# Tuning a nanobody against a Streptomyces DUF4253 protein

The surface this nanobody covers is a largely helical face, bordered by aromatic residues on strands and loops and by the target's N-terminus. The target is a DUF4253 domain-containing protein from Streptomyces sp. WMMB 322, possibly just one domain of it.

Target sequence: MERMPCEKTPGAVRNALERRPDWLMGFTRVFMCAAGEFDQKAMDEAVERWYPAACACATPGYMDELEETVRRINAGETDGMVFWDADGNGYDWDNNLVARREAGR

Starting nanobody: QVQLQESGGGLVQAGGSLRLSCVASGRTISDDLIVWFRQAPGKERKFVAAIIPISTTYAESVKGRFTISRDNAKNTVHLQMNSLKPEDTAVYYCHSYYGYENEHYWGKGTQVTVSS

The two are predicted to dock like this:
Amino acid sequence: MERMPCEKTPGAVRNALERRPDWLMGFTRVFMCAAGEFDQKAMDEAVERWYPAACACATPGYMDELEETVRRINAGETDGMVFWDADGNGYDWDNNLVARREAGR
Amino acid sequence: QVQLQESGGGLVQAGGSLRLSCVASGRTISDDLIVWFRQAPGKERKFVAAIIPISTTYAESVKGRFTISRDNAKNTVHLQMNSLKPEDTAVYYCHSYYGYENEHYWGKGTQVTVSS
């Protein structure tokens, strides 16, 4: 799944969050409060805080994929998942080594 | 490559609190699904809590007592554990899922021991 770029600007963040109204409300409240006080540092911090969520929302199907993955893990449905350690070893849920790759790949 | 390091475990009396941290290096995890799960001796790993950019999910046994949160500035996820019970005794593991590449990573765990 390809990450969709989102510009790190107030307008782009707001537009990306439109499909998640509660997140949009949270961002808008924080950002507009900072703007009303002419606090540029707080405005920049608001954009930084919400930018990752905006990128996720801008990528079609990504949030649905994350929600389904949470459901599967919570239900114990981990077939086919490979869990990588820092050395490039891949394990299944039961700690069986099932794959290897070069570290830093 | 992602390295996850859990910390904040220890020995605590029942009713007490602990705050676990999972710090990531090698990549920013701000878009990731982060899961805490735990494993008691001789038992299977169990889901505890998960966080995605817009929502959190909790196992029924910890709802109201545990809170998962994310600090993107420090590339860290926390698990605040309140009203601890002896049955919460386990090794707690941090797991990250990078959905853009369908990659799962995990840490080595941190021990939590709750005495009666």

All structures and binding outcomes here are computed predictions, not measurements. Numbering is sequential along each chain and follows no antibody scheme. Each variant is built on, and compared with, the best design so far, which I call the working design.

## CDR3 and CDR1 against the strands and helices

The first variant is p.His104Val. In CDR3, His104 rests against target Met81 and Phe83 and forms a backbone hydrogen bond with Trp84. Following this substitution, predicted binding is greatly reduced. No reliable pose emerges, so I can only suggest that valine is too short to cover this patch.

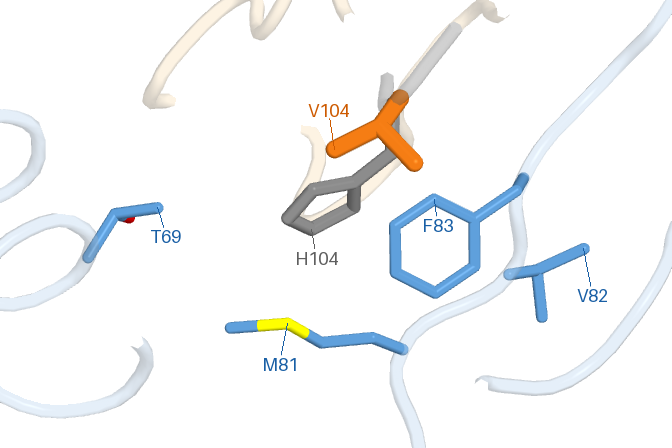
The p.His104Val site, with the old side chain in gray, the new one in orange, and target residues including Met81 and Phe83 in blue. Each close-up shows one of several predicted models, with close polar atoms joined by dashes; the discussion ignores those that don't recur across predictions.

Next is p.Tyr100Pro. Tyr100, also in CDR3, lies against target Arg3, Thr59 and Tyr62, and its backbone pairs with that of Met1. Set against the working design, the variant's computed binding is far inferior, and its placement is uncertain. Proline lacks both the aromatic ring and the backbone NH, and either loss could matter.

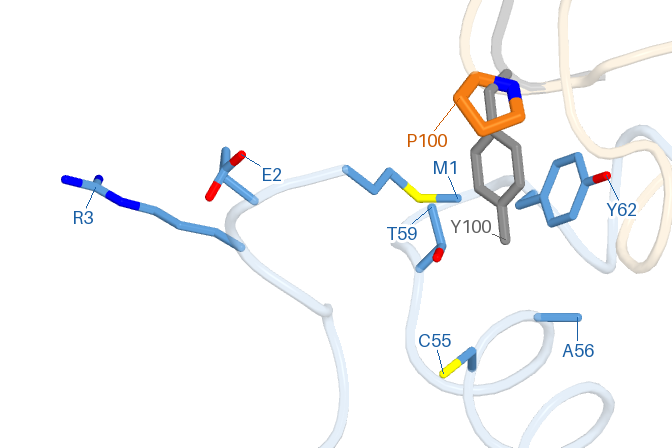
The p.Tyr100Pro site with target Met1, Arg3, Thr59 and Tyr62.

In CDR1, p.Leu33Phe replaces a leucine that touches target Thr69 and Val70. This form is predicted to grip the target much less tightly. It finds no convincing pose, perhaps because a rigid ring does not fit so close to the helix. The starting sequence remains the working design.

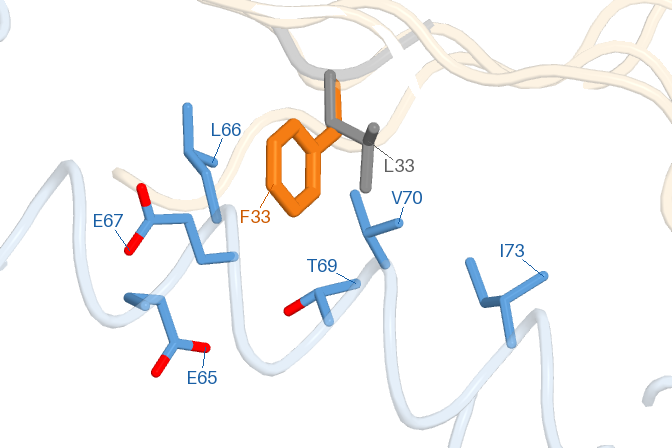
The p.Leu33Phe variant laid onto the earlier pose, beside target Thr69 and Val70.

## The base and tip of CDR3

At the base of the loop, p.His95Trp changes a histidine that contacts target Phe83. Carrying it, the nanobody is predicted to be a stronger binder. Trp95 keeps target Phe83 and also reaches Trp93, so the larger ring probably fills out this aromatic patch. Elsewhere, binder Phe47 picks up target Ile73, and the binder's Gly99 backbone bonds to target Tyr62. This becomes the working design.

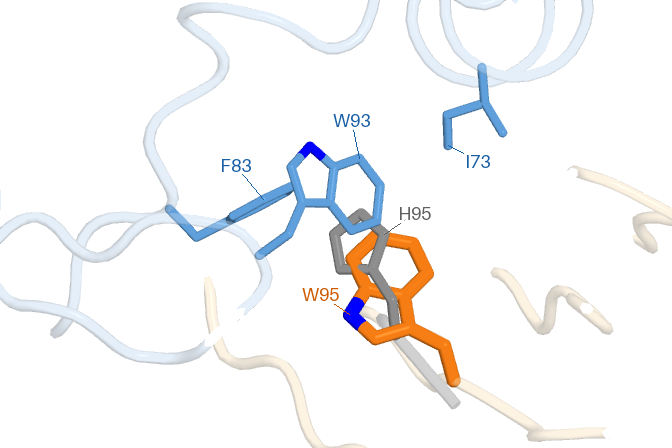
The p.His95Trp site with target Ile73, Phe83 and Trp93.

The pair p.Tyr100Lys + p.Asn102His sits farther along the loop. Tyr100 now adds hydrogen bonds with target Ala56 and Tyr62 to its earlier contacts, while Asn102 touches target Trp84. Under these substitutions, modelled binding is far worse. There is no dependable pose, and the two effects cannot be separated.

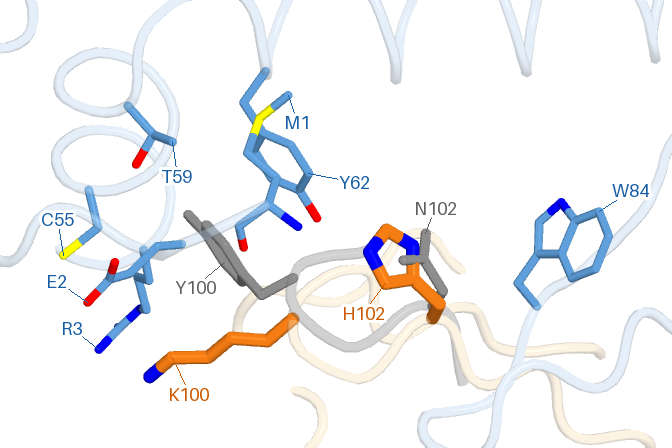
The p.Tyr100Lys + p.Asn102His variant laid onto the earlier pose, near target Arg3, Tyr62 and Trp84.

Then p.Tyr100Pro comes up again, removing the same tyrosine from beside target Arg3 and Tyr62, this time with Trp95 present. Following the change, predicted binding is sharply reduced and the pose is again unresolved. The tryptophan apparently cannot compensate.

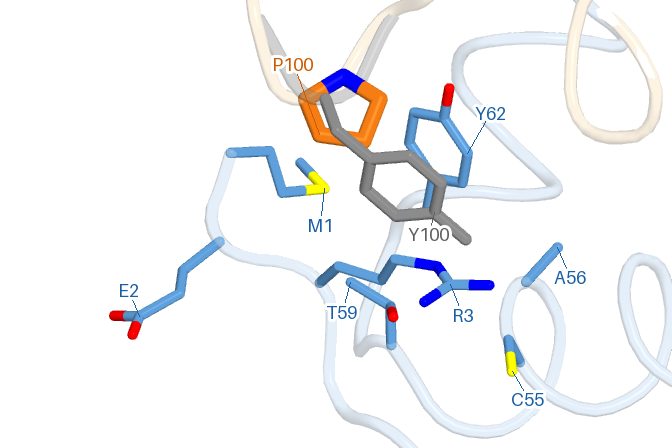
The p.Tyr100Pro variant laid onto the earlier pose, near target Met1, Arg3, Ala56 and Tyr62.

The variant p.Gly99Thr + p.Tyr100His alters neighbours whose backbones both bond to target Tyr62. Compared with the working design, its computed binding is far inferior. Thr99 gains a hydrogen bond to target Glu65, but His100 only grazes target Met1. The new bond seems a poor trade for the lost contacts, though either substitution could be responsible.

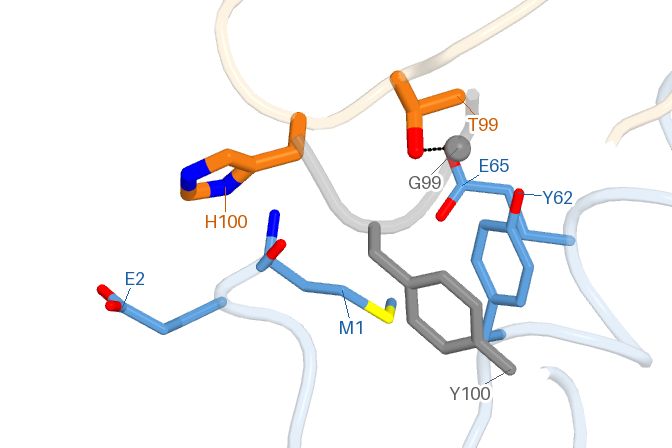
The p.Gly99Thr + p.Tyr100His sites near target Met1, Tyr62 and Glu65, with the old binder laid onto the new pose.

## CDR2 and CDR3 along the helical face

In CDR2, p.Ala50Val enlarges an alanine that sits against target Val70. This form is expected to hold the target much less tightly. Val50 makes no lasting contact, and binder Ile52 and Thr57 lose target Val70 too. The branched side chain may disturb how this stretch meets the helix.

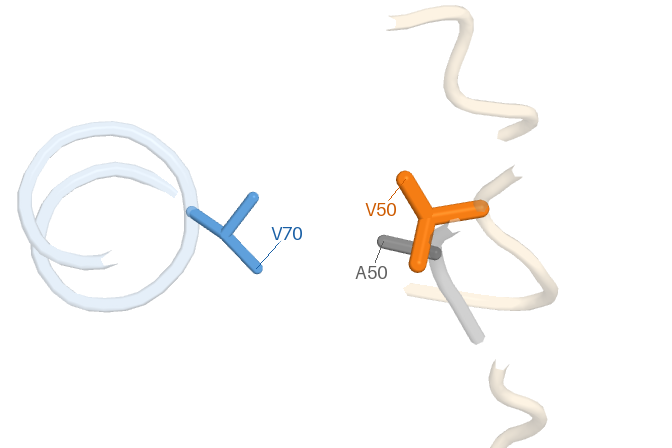
The p.Ala50Val site with target Val70.

With p.Ala50Leu + p.Tyr100Trp, both the alanine on target Val70 and the tyrosine on target Arg3, Thr59 and Tyr62 grow larger. Carrying both, the nanobody is predicted to be a far weaker binder. No trustworthy pose is available to show which is at fault.

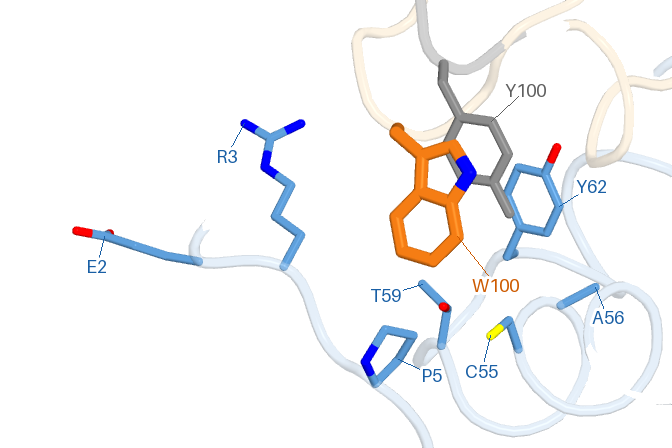
The p.Tyr100Trp site with target Arg3, Thr59 and Tyr62.

The substitution p.Gly99Ile adds a side chain where only the backbone meets target Tyr62. Under it, computed binding is far worse. Ile99 does touch target Met1, Tyr62, Glu65 and Leu66, but the position's backbone bond to Tyr62 disappears, as does the pairing of binder Tyr100 with target Met1. Loop geometry probably matters more here than added packing.

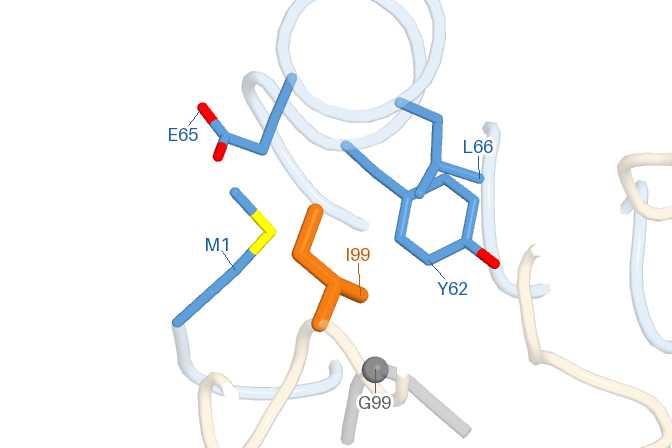
The p.Gly99Ile site with target Met1, Tyr62, Glu65 and Leu66.

In p.Ile54Ala + p.Trp95His, an isoleucine on target Trp23, Trp50 and Ala53 is shortened, and the tryptophan on target Phe83 and Trp93 reverts. Following these changes, predicted binding is reduced. Ala54 loses target Ala53, and His95 loses target Trp93. That fits the earlier result at position 95, but leaves the cost of the alanine unknown.

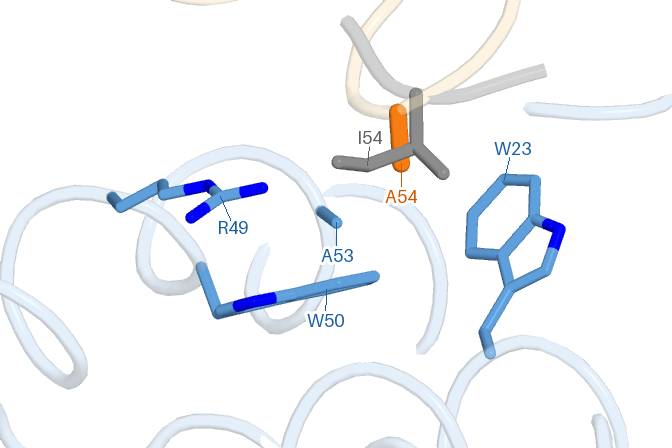
The p.Ile54Ala site with target Trp23, Trp50 and Ala53.

The variant p.Tyr97Ser + p.Tyr100Ala replaces CDR3 rings that lie on target Leu66 and Phe83, and on target Arg3, Thr59 and Tyr62, respectively. Against the working design, its modelled binding is far inferior. The pose shifts, Ser97 just brushes target Thr69, and Ala100 has no stable partner. Together, the rings likely help seat the loop.

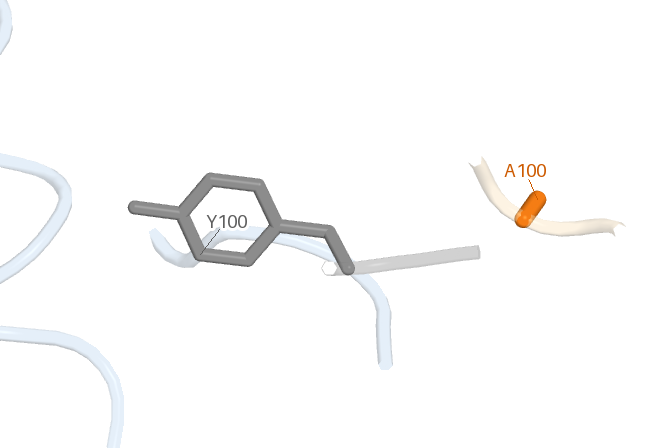
The p.Tyr100Ala site, with the old binder laid onto the new pose and no target residue close enough to draw.

On its own, p.Tyr100Val puts a small hydrophobic residue in place of the tyrosine that spans target Met1, Arg3, Ala56, Thr59 and Tyr62. This form is predicted to grip less tightly. Val100 retains only target Arg3, suggesting that hydrophobicity cannot replace tyrosine's reach and hydrogen bonding. The working design still carries just p.His95Trp.

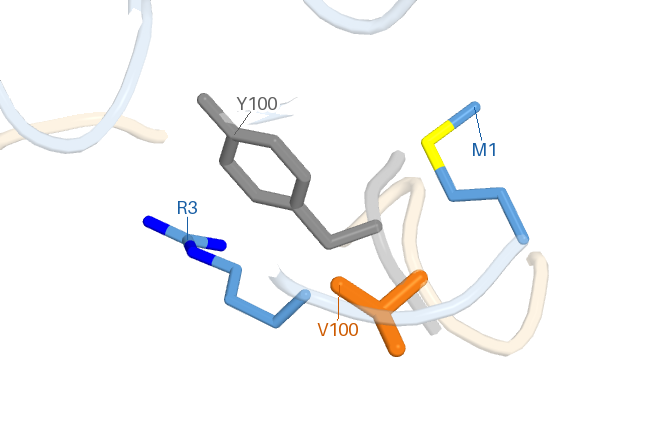
The p.Tyr100Val site near target Met1 and Arg3, with the old binder laid onto the new pose.

## CDR1 and the CDR2 turn

The pair p.Asp31Glu + p.Ile54Leu is chemically conservative. Asp31 forms a salt bridge with target Arg3, and Ile54 touches target Trp23, Trp50 and Ala53. Carrying both substitutions, the nanobody is expected to be a stronger binder. Glu31 keeps the bridge, reaches target Pro52 and Cys55, and bonds through its backbone to Tyr62, while Leu54 keeps the isoleucine's partners. Glutamate's extra length is a plausible explanation, but neither change is tested alone. Both enter the working design.

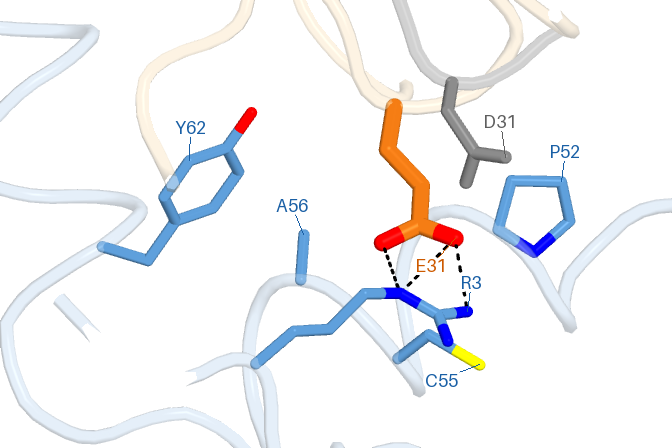
The p.Asp31Glu site with target Arg3, Pro52, Cys55 and Tyr62.

Next comes p.Asp32Trp + p.Tyr97Phe. Asp32 lightly touches target Tyr62 and Leu66, while Tyr97 now lies on target Glu65 and Leu66 and hydrogen-bonds to the glutamate. Under this pair, predicted binding is far worse. Phe97 keeps the packing without the bond, Trp32 only skims target Tyr62, and binder Glu31 loses its salt bridge. The missing hydroxyl, the added bulk or both may be to blame.

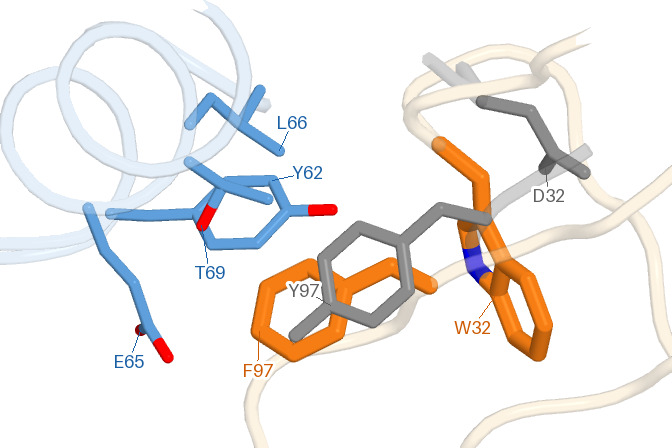
The p.Asp32Trp + p.Tyr97Phe sites with target Tyr62, Glu65, Leu66 and Thr69.

In p.Ser55Leu + p.Tyr105Arg, both old residues make glancing contacts, Ser55 with target Trp23 and Tyr105 with target Trp84 and Asp85. Following the substitutions, computed binding is enhanced. Leu55 settles against target Trp23 and Glu67, Arg105 has no persistent contact, and binder His104 gains a backbone hydrogen bond to target Asn95. Leucine may extend the hydrophobic surface of CDR2, although an indirect contribution from arginine cannot be excluded. Both are carried forward.

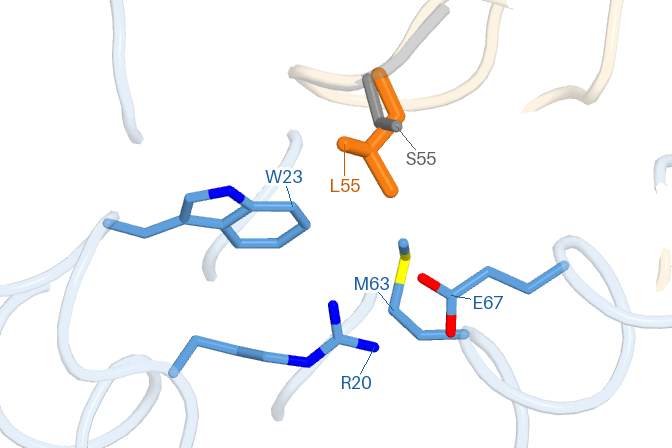
The p.Ser55Leu site with target Arg20, Trp23, Met63 and Glu67.

## Helix and strand contacts of CDR2 and CDR3

The substitution p.Ala50Tyr puts a ring where alanine meets target Val70. Set against the working design, its predicted binding is inferior. Tyr50 still touches that valine, but binder Phe47 loses target Ile73 and binder Leu55 loses target Trp23. Valine at position 50 costs more, albeit in an earlier background, so disturbed neighbours seem a better explanation than size alone.

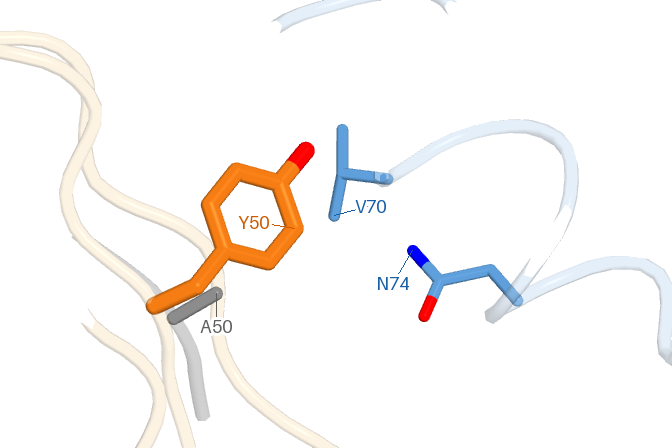
The p.Ala50Tyr site with target Val70 and Asn74.

The variant p.Leu54Ile + p.His104Trp restores isoleucine beside target Trp23, Trp50 and Ala53, and replaces a histidine that now contacts target Phe83 and Trp93 and hydrogen-bonds to Asn95. This form is modelled as gripping less tightly. Ile54 keeps the same partners, while Trp104 lies on target Thr69, Met81 and Phe83 and pairs with the Trp84 backbone. Giving up histidine's bonds to target Asn95 may be the cost, but the reversion could also contribute.

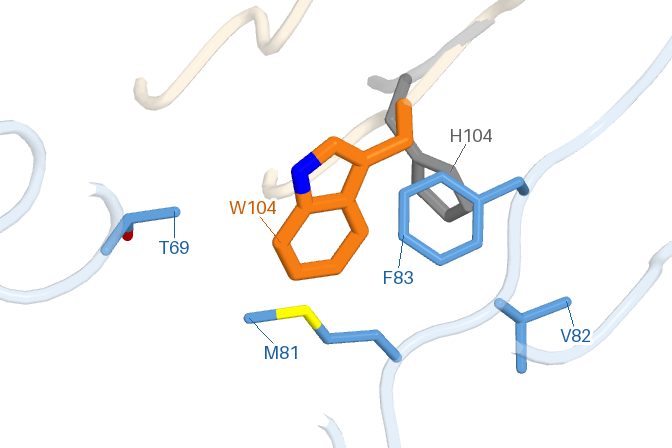
The p.His104Trp site near target Thr69, Met81 and Phe83, with the old binder laid onto the new pose.

With p.Gly99Asn, a polar residue replaces the glycine whose backbone bonds to target Tyr62. Carrying it, the nanobody is predicted to be a much weaker binder, and no reliable pose is found. Taken with the threonine and isoleucine variants, this suggests that the loop needs glycine's small size or backbone freedom.

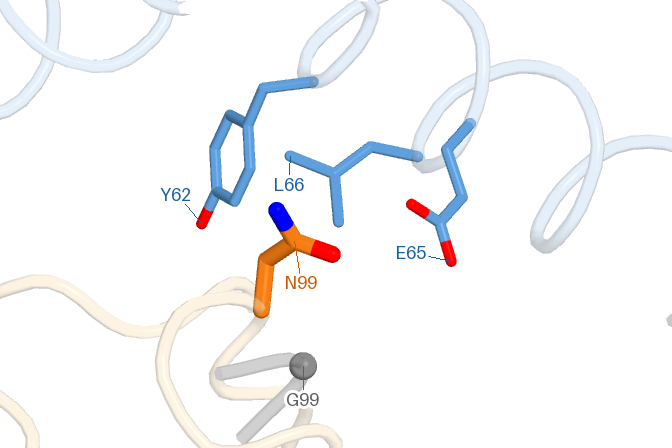
The p.Gly99Asn site with target Tyr62, Glu65 and Leu66.

## The whole interface

The best design overall carries p.Asp31Glu + p.Ile54Leu + p.Ser55Leu + p.His95Trp + p.Tyr105Arg. Its predicted binding is far better than that of the starting nanobody, and its interface is modelled with confidence.

Final nanobody: QVQLQESGGGLVQAGGSLRLSCVASGRTISEDLIVWFRQAPGKERKFVAAIIPLLTTYAESVKGRFTISRDNAKNTVHLQMNSLKPEDTAVYYCWSYYGYENEHRWGKGTQVTVSS

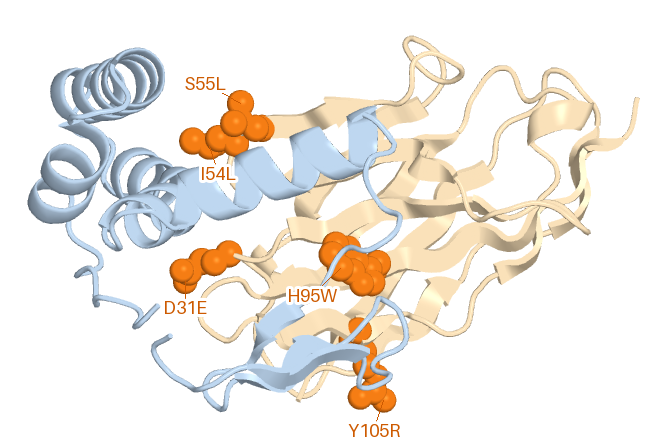
The final complex, with the target in pale blue, the binder in pale orange and the side chains that differ from the start as orange spheres.

The predictions favor an aromatic CDR3. That means Trp95 on target Phe83 and Trp93, Tyr97 bonded to target Glu65, His104 beside target Phe83 and Asn95, and Gly99 followed by Tyr100 around target Tyr62 and the N-terminus. In CDR1, they favor an acidic residue at position 31 facing target Arg3, and Leu33 on target Thr69 and Val70. In CDR2, they favor alanine at position 50 and aliphatic side chains at 54 and 55 against target Trp23. The gains with Glu31, Leu54, Leu55 and Arg105 come only from paired substitutions.

They argue against adding a side chain at binder position 99, replacing Tyr100 or His104, and enlarging positions 33 or 50. Be wary, too, of new packing that comes at the expense of CDR3's backbone hydrogen bonds to the target.